# Designing a nanobody against a Chryseobacterium DUF4348 protein

The target is a DUF4348 domain-containing protein from Chryseobacterium.

Target sequence: MKTIFLFLLLISCNPEKKEVVQEDYSKLIEIALNICPEVEKYYHFEIEERRTINLLSGKNSPLIGTIMCFDYKVNYGKKYQNNNSTWIEIRNYKKISANEFYLLYKIENEGVFVETTIKNSDGKWRTDDCKISETKSK

Starting nanobody, numbered sequentially along the chain: EVQLVESGGGLVQAGGSLRLSCAASGSVSSSDTMGWYRQAPGKQRVVVASIKGDTLISYSNSVKGRFTISRDNAKNTVYLQMNSLKPEDTAVYYCWLRNSKGREYWGQGTQVTVSS

Predicted structure:
């Protein structure tokens, strides 16, 4: 029941904190992470350690359940200084409509920003807008 | 291993249409990403369109609205319907597959030539 938050705010994952209920964007974020093929090369999945994918979580991150980045499960909620695995950060997102979603994210290992808007038509998700921006940091 | 066999290239007048096909054989999963790259003379090979499974579709901005990618997972075959062709679409078109381990496979390429 989505209204449990509205009634008592005694929410939920049974933390005794009164948490703000966030909309679960798991499916939309998963789709957006997987839809741009030229992005895949920046993960360097030929390197075994890079197949472990970690999502940097922060205060403004959406609620994300179990999702896949390509064929690998995304680990949620931790930051370690071990840079042998893959780290991604969601920088911005917007549900534009029921059938349109925007995502901006960073692949930390490569200093690469990826920006895409995905659109659904007839159960198929499409993008014609995969913007990849590389930084020369590090 | 994976083998990719393209067909359907050729010469066509501007405004015309072509349909490319690429059959994949070997260790192919229906969840692999398949698609098309193209390389014009003297230019880098760039993505045209891709499909992961049969539901996640991406197009380059230069072909949106004109090209349509589709996939028949039962046949491990990907198609590129190219409509409203322009001379700048002239290139060698390569079928491409990327598996879950990041391994990439390429076809030999098929020439598409669009005359004005």
């Amino acid at each position: 029941m989505k209204t449990i938050f509205l009634f008592l705010l005694l929410i939920s994952c049974n933390p005794e904190k009164k948490e703000v209920v966030q909309e679960d964007y798991s499916k939309l974020i998963e789709i957006a992470l997987n839809i741009c093929p030229e992005v895949e090369k920046y993960y360097h999945f030929e390197i075994e350690e890079r197949r472990t994918i970690n999502l940097l979580s922060g205060k403004n991150s959406p609620l994300i359940g179990t999702i896949m980045c390509f064929d690998y499960k995304v680990n949620y909620g931790k930051k370690y200084q071990n840079n042998n695995s893959t780290w991604i950060e969601i920088r911005n997102y917007k549900k534009i409509s029921a059938n349109e979603f925007y995502l901006l994210y960073k692949i930390e290992n490569e200093g690469v920003f990826v920006e895409t808007t995905i659109k659904n038509s007839d159960g198929k998700w499409r993008t014609d807008d995969c913007k990849i921006s590389e930084t020369k940091s590090k | 291993e994976v083998q990719l066999v393209e067909s359907g290239g050729g010469l066509v007048q501007a405004g015309g249409s072509l349909r490319l096909s690429c059959a994949a054989s070997g260790s192919v999963s229906s969840s692999d990403t398949m698609g098309w790259y193209r390389q014009a003379p003297g230019k880098q090979r760039v993505v045209v369109a891709s499909i992961k499974g049969d539901t996640l579709i991406s197009y380059s901005n230069s072909v949106k609205g004109r090209f349509t990618i589709s996939r028949d997972n039962a046949k491990n075959t990907v198609y590129l319907q190219m409509n409203s062709l322009k001379p700048e679409d002239t290139a060698v078109y390569y079928c491409w597959l990327r598996n879950s381990k990041g391994r990439e496979y390429w076809g030999q390429g098929t020439q598409v030539t669009v005359s004005s």

All structures and outcomes here are computed, not measured, and real binding may differ.

## The CDR2 strand and its neighbors

What does I57→L + G102→D, in the binder's CDR2 and CDR3, do?

Result: Computed binding drops sharply. I57 pairs its backbone with target W125 and T127, as in a β-sheet, and rests against R126, while G102 has no steady contact. The mutant cannot be placed confidently, and either mutation could be responsible.

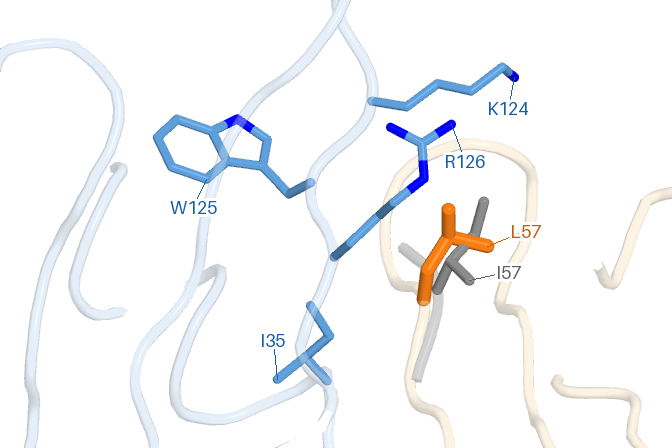
I57→L, overlaid on the earlier pose near target K124, W125 and R126, with the old side chain gray, the new orange and target residues blue. Dashes in these pictures mark polar contacts in a single prediction; the discussion ignores those that don't recur across predictions.

How does I57→L + S58→T, both in CDR2, fare?

Result: It is predicted to be harmful. S58 only grazes the target around P37 and T127, and threonine adds just a methyl group, yet the pose becomes uncertain. That puts suspicion on the recurring leucine.

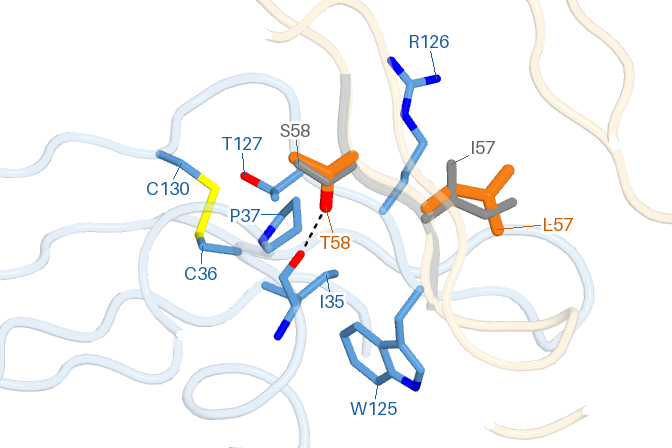
I57→L + S58→T beside target P37, R126 and T127.

What about D54→Q + L56→R, earlier in CDR2?

Result: The pair is predicted to destabilize the complex severely, leaving no reliable pose. D54 makes a backbone hydrogen bond to target K124, and L56 leans on target I31. Arginine may suit that greasy neighbor poorly.

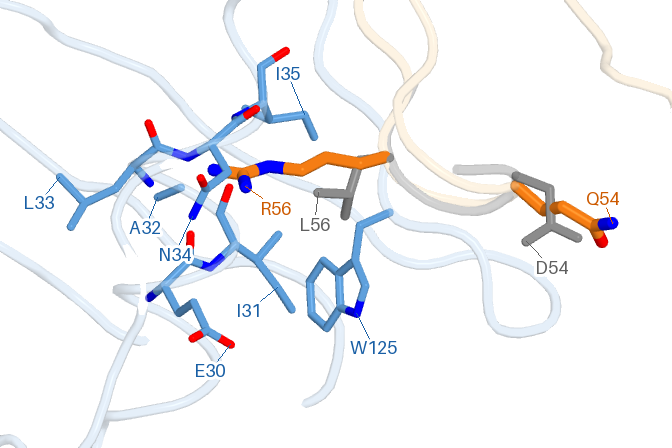
D54→Q + L56→R, overlaid on the earlier pose near target I31, N34 and W125.

And S58→G + R98→K, spanning CDR2 and CDR3?

Result: Computed binding goes down, and the binder's placement is unclear. R98 forms a salt bridge with target E40. Lysine keeps the charge but has less reach, while glycine may loosen the CDR2 strand.

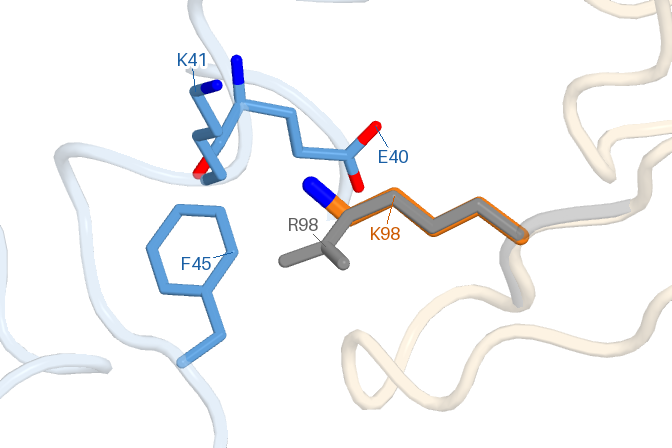
R98→K near target E40, K41 and F45.

## Where CDR1 and CDR2 meet the target

What happens with T33→R + S58→Y, in CDR1 and CDR2?

Result: This mutant is predicted to stabilize the complex and becomes the incumbent. T33 only brushes target E40, whereas R33 forms a salt bridge with it, hydrogen-bonds to the backbone of N34 and I35, and lies against P37. Y58 covers target P37, T127, D128 and C130. Both larger side chains seem to fill unused space. Elsewhere, binder Y37 gains a hydrogen bond to target E38, and binder K101 meets target R51.

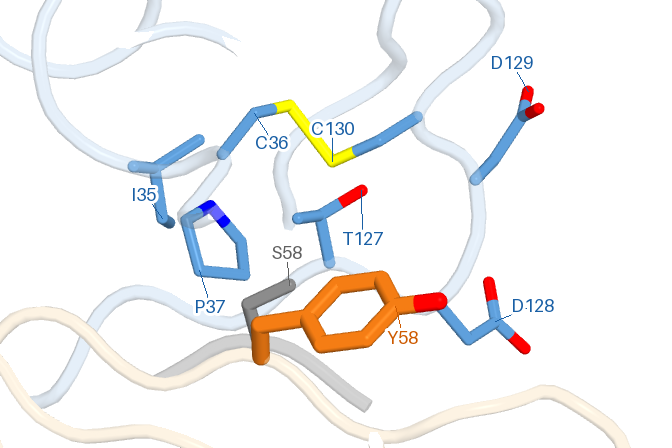
S58→Y among target P37, T127, D128 and C130.

How does I57→T + K101→R, in CDR2 and CDR3, compare?

Result: A large loss of binding is predicted, with no dependable pose. I57 lies against target K124 and R126, whose long hydrocarbon stems may prefer it to small, polar threonine. K101→R keeps a positive charge beside target R51.

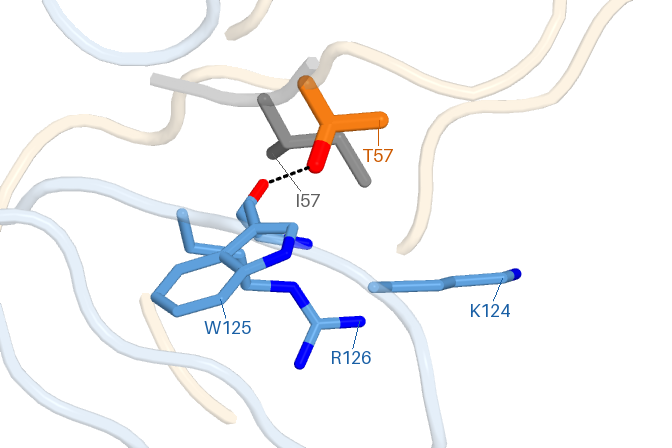
I57→T beside target K124, W125 and R126.

What comes of S31→P + K52→V, in CDR1 and CDR2?

Result: The pair is predicted to be very harmful. S31 hardly reaches target D71, but K52 forms a salt bridge with it and rests on F70. Valine cannot pair with an acid, and proline restricts the backbone. Either might explain why the model cannot settle on a pose.

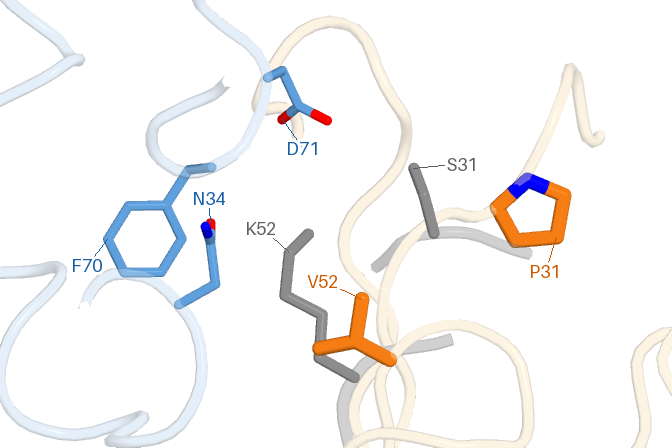
S31→P + K52→V near target N34, F70 and D71.

## CDR3 and the CDR2 strand

What is the effect of N99→R + S100→N, in CDR3?

Result: Computed binding falls. R99, like the asparagine before it, only skims target E40. N100 still touches target D71 but lacks the serine's backbone hydrogen bond to Y72. The salt bridges from binder R33 and K52 also disappear, suggesting that the disturbance spreads to other loops.

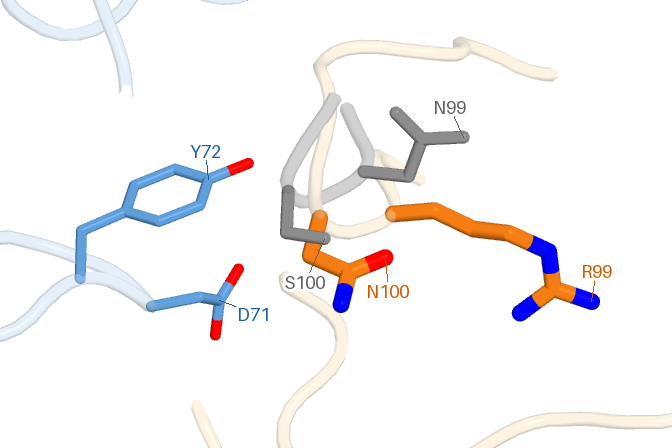
N99→R + S100→N near target D71 and Y72.

Back in CDR2, what does I57→L + Y58→A do?

Result: It is predicted to destabilize the complex greatly, and no convincing pose emerges. Alanine removes the ring that spans target P37 to C130, a plausible cost, though leucine at 57 clouds the blame.

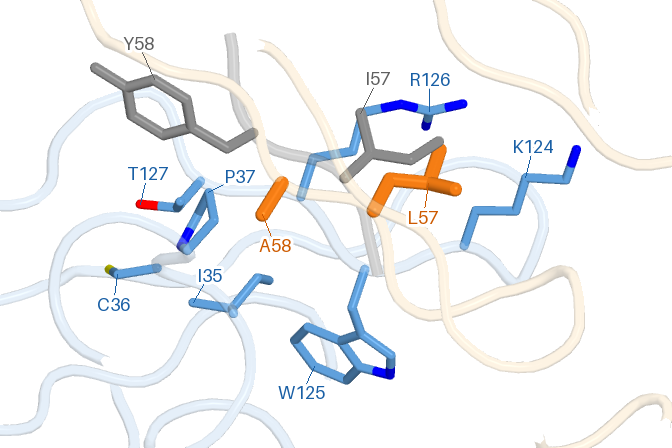
I57→L + Y58→A near target P37, R126 and T127.

And I57→F + S100→R, in CDR2 and CDR3?

Result: Computed binding goes up, making this the incumbent. F57 keeps the strand pairing and the contacts with target K124 and R126, whose stems can suit a flat ring. R100 keeps the serine's contacts, adds a hydrogen bond to the backbone of target D71 and lies against Y72. Binder D54 loses its bond to target K124. Either mutation could supply the gain.

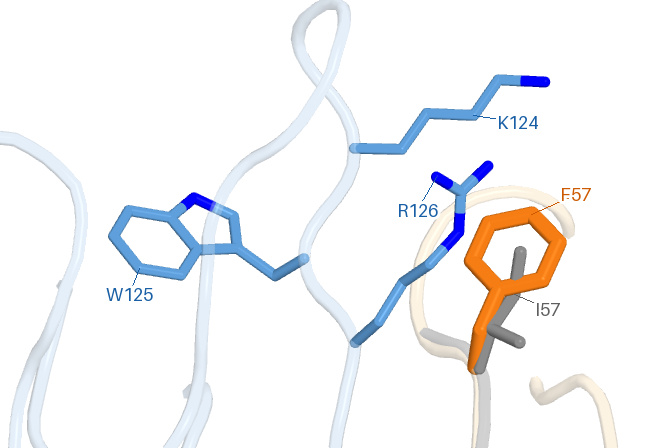
I57→F beside target K124, W125 and R126.

## Around target P37, E40 and D71

How does R33→I + K52→G, in CDR1 and CDR2, turn out?

Result: Predicted binding falls steeply, and the pose is in doubt. The mutations remove the positive charges that pair with target E40 and D71, and isoleucine's side chain cannot hydrogen-bond to the backbone of target N34 and I35.

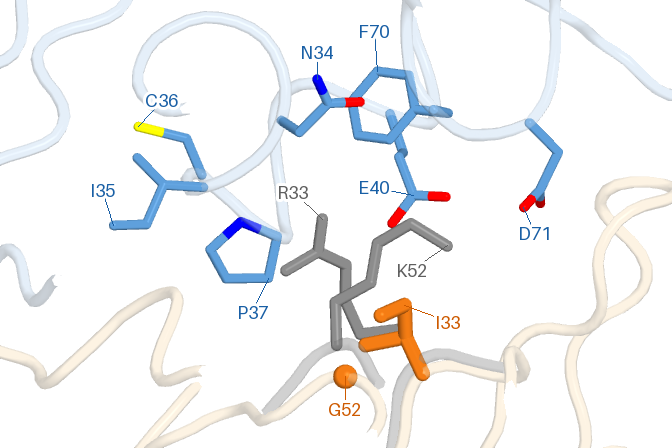
R33→I + K52→G, overlaid on the earlier pose near target N34, E40 and D71.

What about R33→S + F57→L, in the same loops?

Result: This is predicted to be very harmful, with no trustworthy placement. Serine is probably too short to replace arginine's reach to target N34, I35 and E40. Leucine at 57 again accompanies a loss, although the contacts do not explain why it would differ so much from isoleucine or phenylalanine.

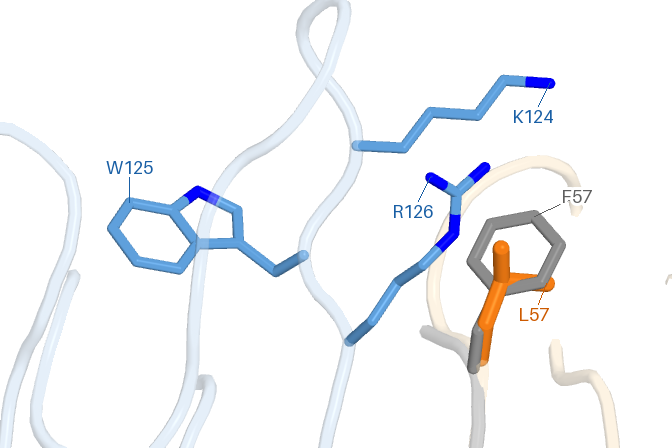
F57→L, overlaid on the earlier pose near target K124, W125 and R126.

Where does K52→V + G102→L, in CDR2 and CDR3, lead?

Result: Computed binding goes far down, and the pose is unresolved. Valine again gives up the salt bridge to target D71. G102 only grazes target F45, but leucine could crowd it or stiffen the loop.

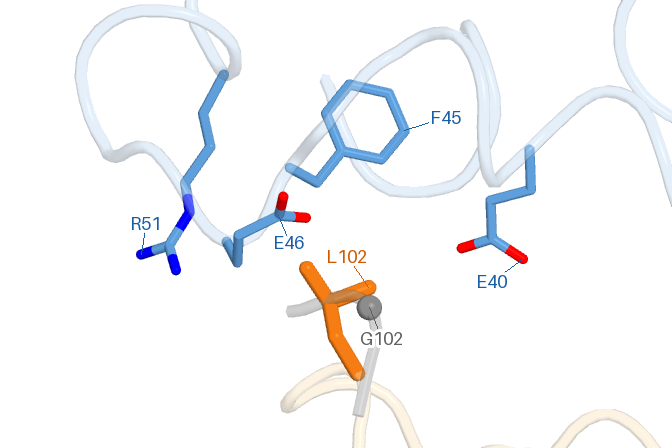
G102→L near target E40, F45 and E46.

What does Y58→T + Y59→D do to CDR2?

Result: The mutant is predicted to destabilize the complex badly. T58 gains a hydrogen bond to the backbone of target I35 and still touches P37 and T127, but leaves D128 and C130. D59 keeps the backbone pairing with target T127 while bringing an acid against D128. Binder K64 loses its salt bridge to that aspartate, and binder L56 leaves target N34. Lost coverage and charge repulsion are both plausible causes.

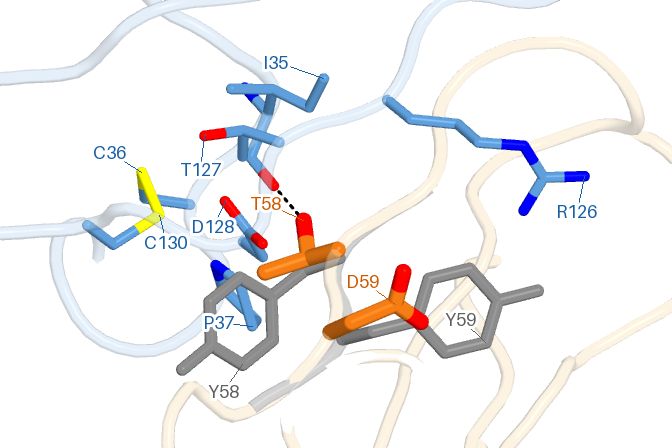
Y58→T + Y59→D near target P37, T127 and D128.

And R33→Y + R98→W, in CDR1 and CDR3?

Result: A steep decline in binding is predicted, without a credible pose. Both arginines form salt bridges with target E40, so the bulky, neutral rings probably leave that acid without a partner.

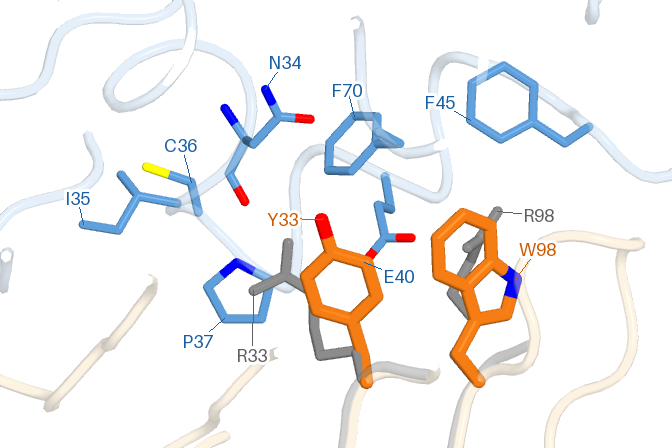
R33→Y + R98→W, overlaid on the earlier pose near target P37, E40 and F45.

## CDR3 beside target R51

What happens with N99→L + K101→R, both in CDR3?

Result: The pair is predicted to be helpful and becomes the incumbent. The contacts do not explain why. N99 has no steady partner, and L99 only brushes target E40. R101 stays against the like-charged target R51 and loses the lysine's backbone bond with E46. Binder K52 loses its salt bridge, and R100 its hydrogen bonds to target D71 and Y72. Since K101→R is tolerated here, I57→T looks the likelier cause of their joint loss earlier.

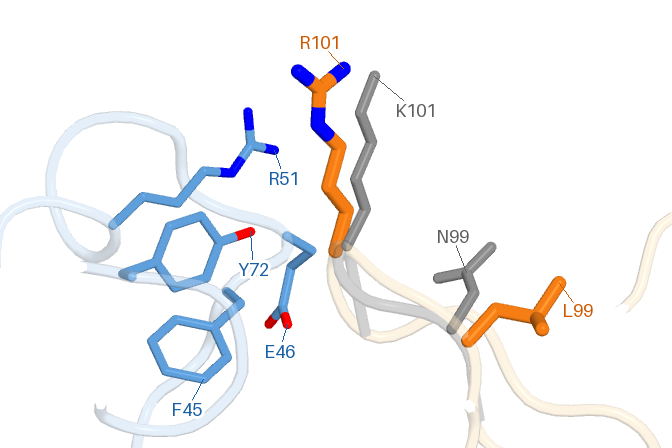
N99→L + K101→R near target F45, E46 and R51.

How does D54→E + R101→F, in CDR2 and CDR3, fare?

Result: Computed binding rises, and this mutant becomes the incumbent. D54 only grazes target K124, and E54 has no steady contact. F101 keeps the contact with target R51 without the repulsion, and an aromatic ring suits a neighboring arginine. That makes it the likelier contributor, though it is not tested alone.

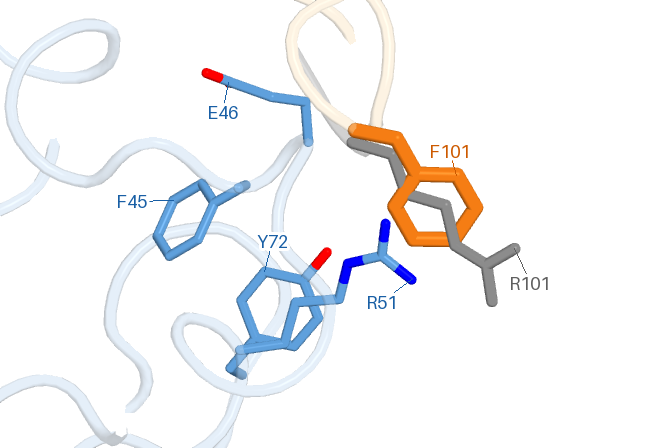
R101→F near target F45, R51 and Y72.

## What this target wants

The best design carries T33→R + D54→E + I57→F + S58→Y + N99→L + S100→R + K101→F. It has a confidently modelled interface and is predicted to bind far better than the start.

Final sequence: EVQLVESGGGLVQAGGSLRLSCAASGSVSSSDRMGWYRQAPGKQRVVVASIKGETLFYYSNSVKGRFTISRDNAKNTVYLQMNSLKPEDTAVYYCWLRLRFGREYWGQGTQVTVSS

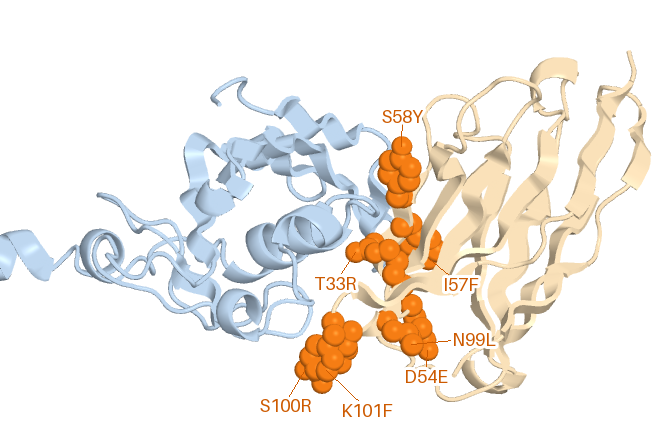
The final complex, with the target pale blue, the binder pale orange and side chains that differ from the start as orange spheres.

The predictions favor a CDR2 strand whose residues 55, 57 and 59 pair with the backbone of target W125 and T127. They favor phenylalanine or isoleucine at binder 57, leucine at 56 against target I31, and tyrosine at 58, joining binder V47, S50 and W96 around target P37.

The target's acids call for long, positive side chains: in the final model, binder R98 pairs with E40, R100 with D71, and K64 with D128. Binder R33 and K52 also appear worth keeping, even though they end up against target N34 without their salt bridges. Facing target R51, an aromatic ring at binder 101 is favored over a positive charge.

The predictions argue against leucine or threonine at binder 57, a small residue at 58, an acid beside target D128, and replacing R33, K52, R98 or G102. Every mutation was tested in a pair, so each single-position preference remains an inference.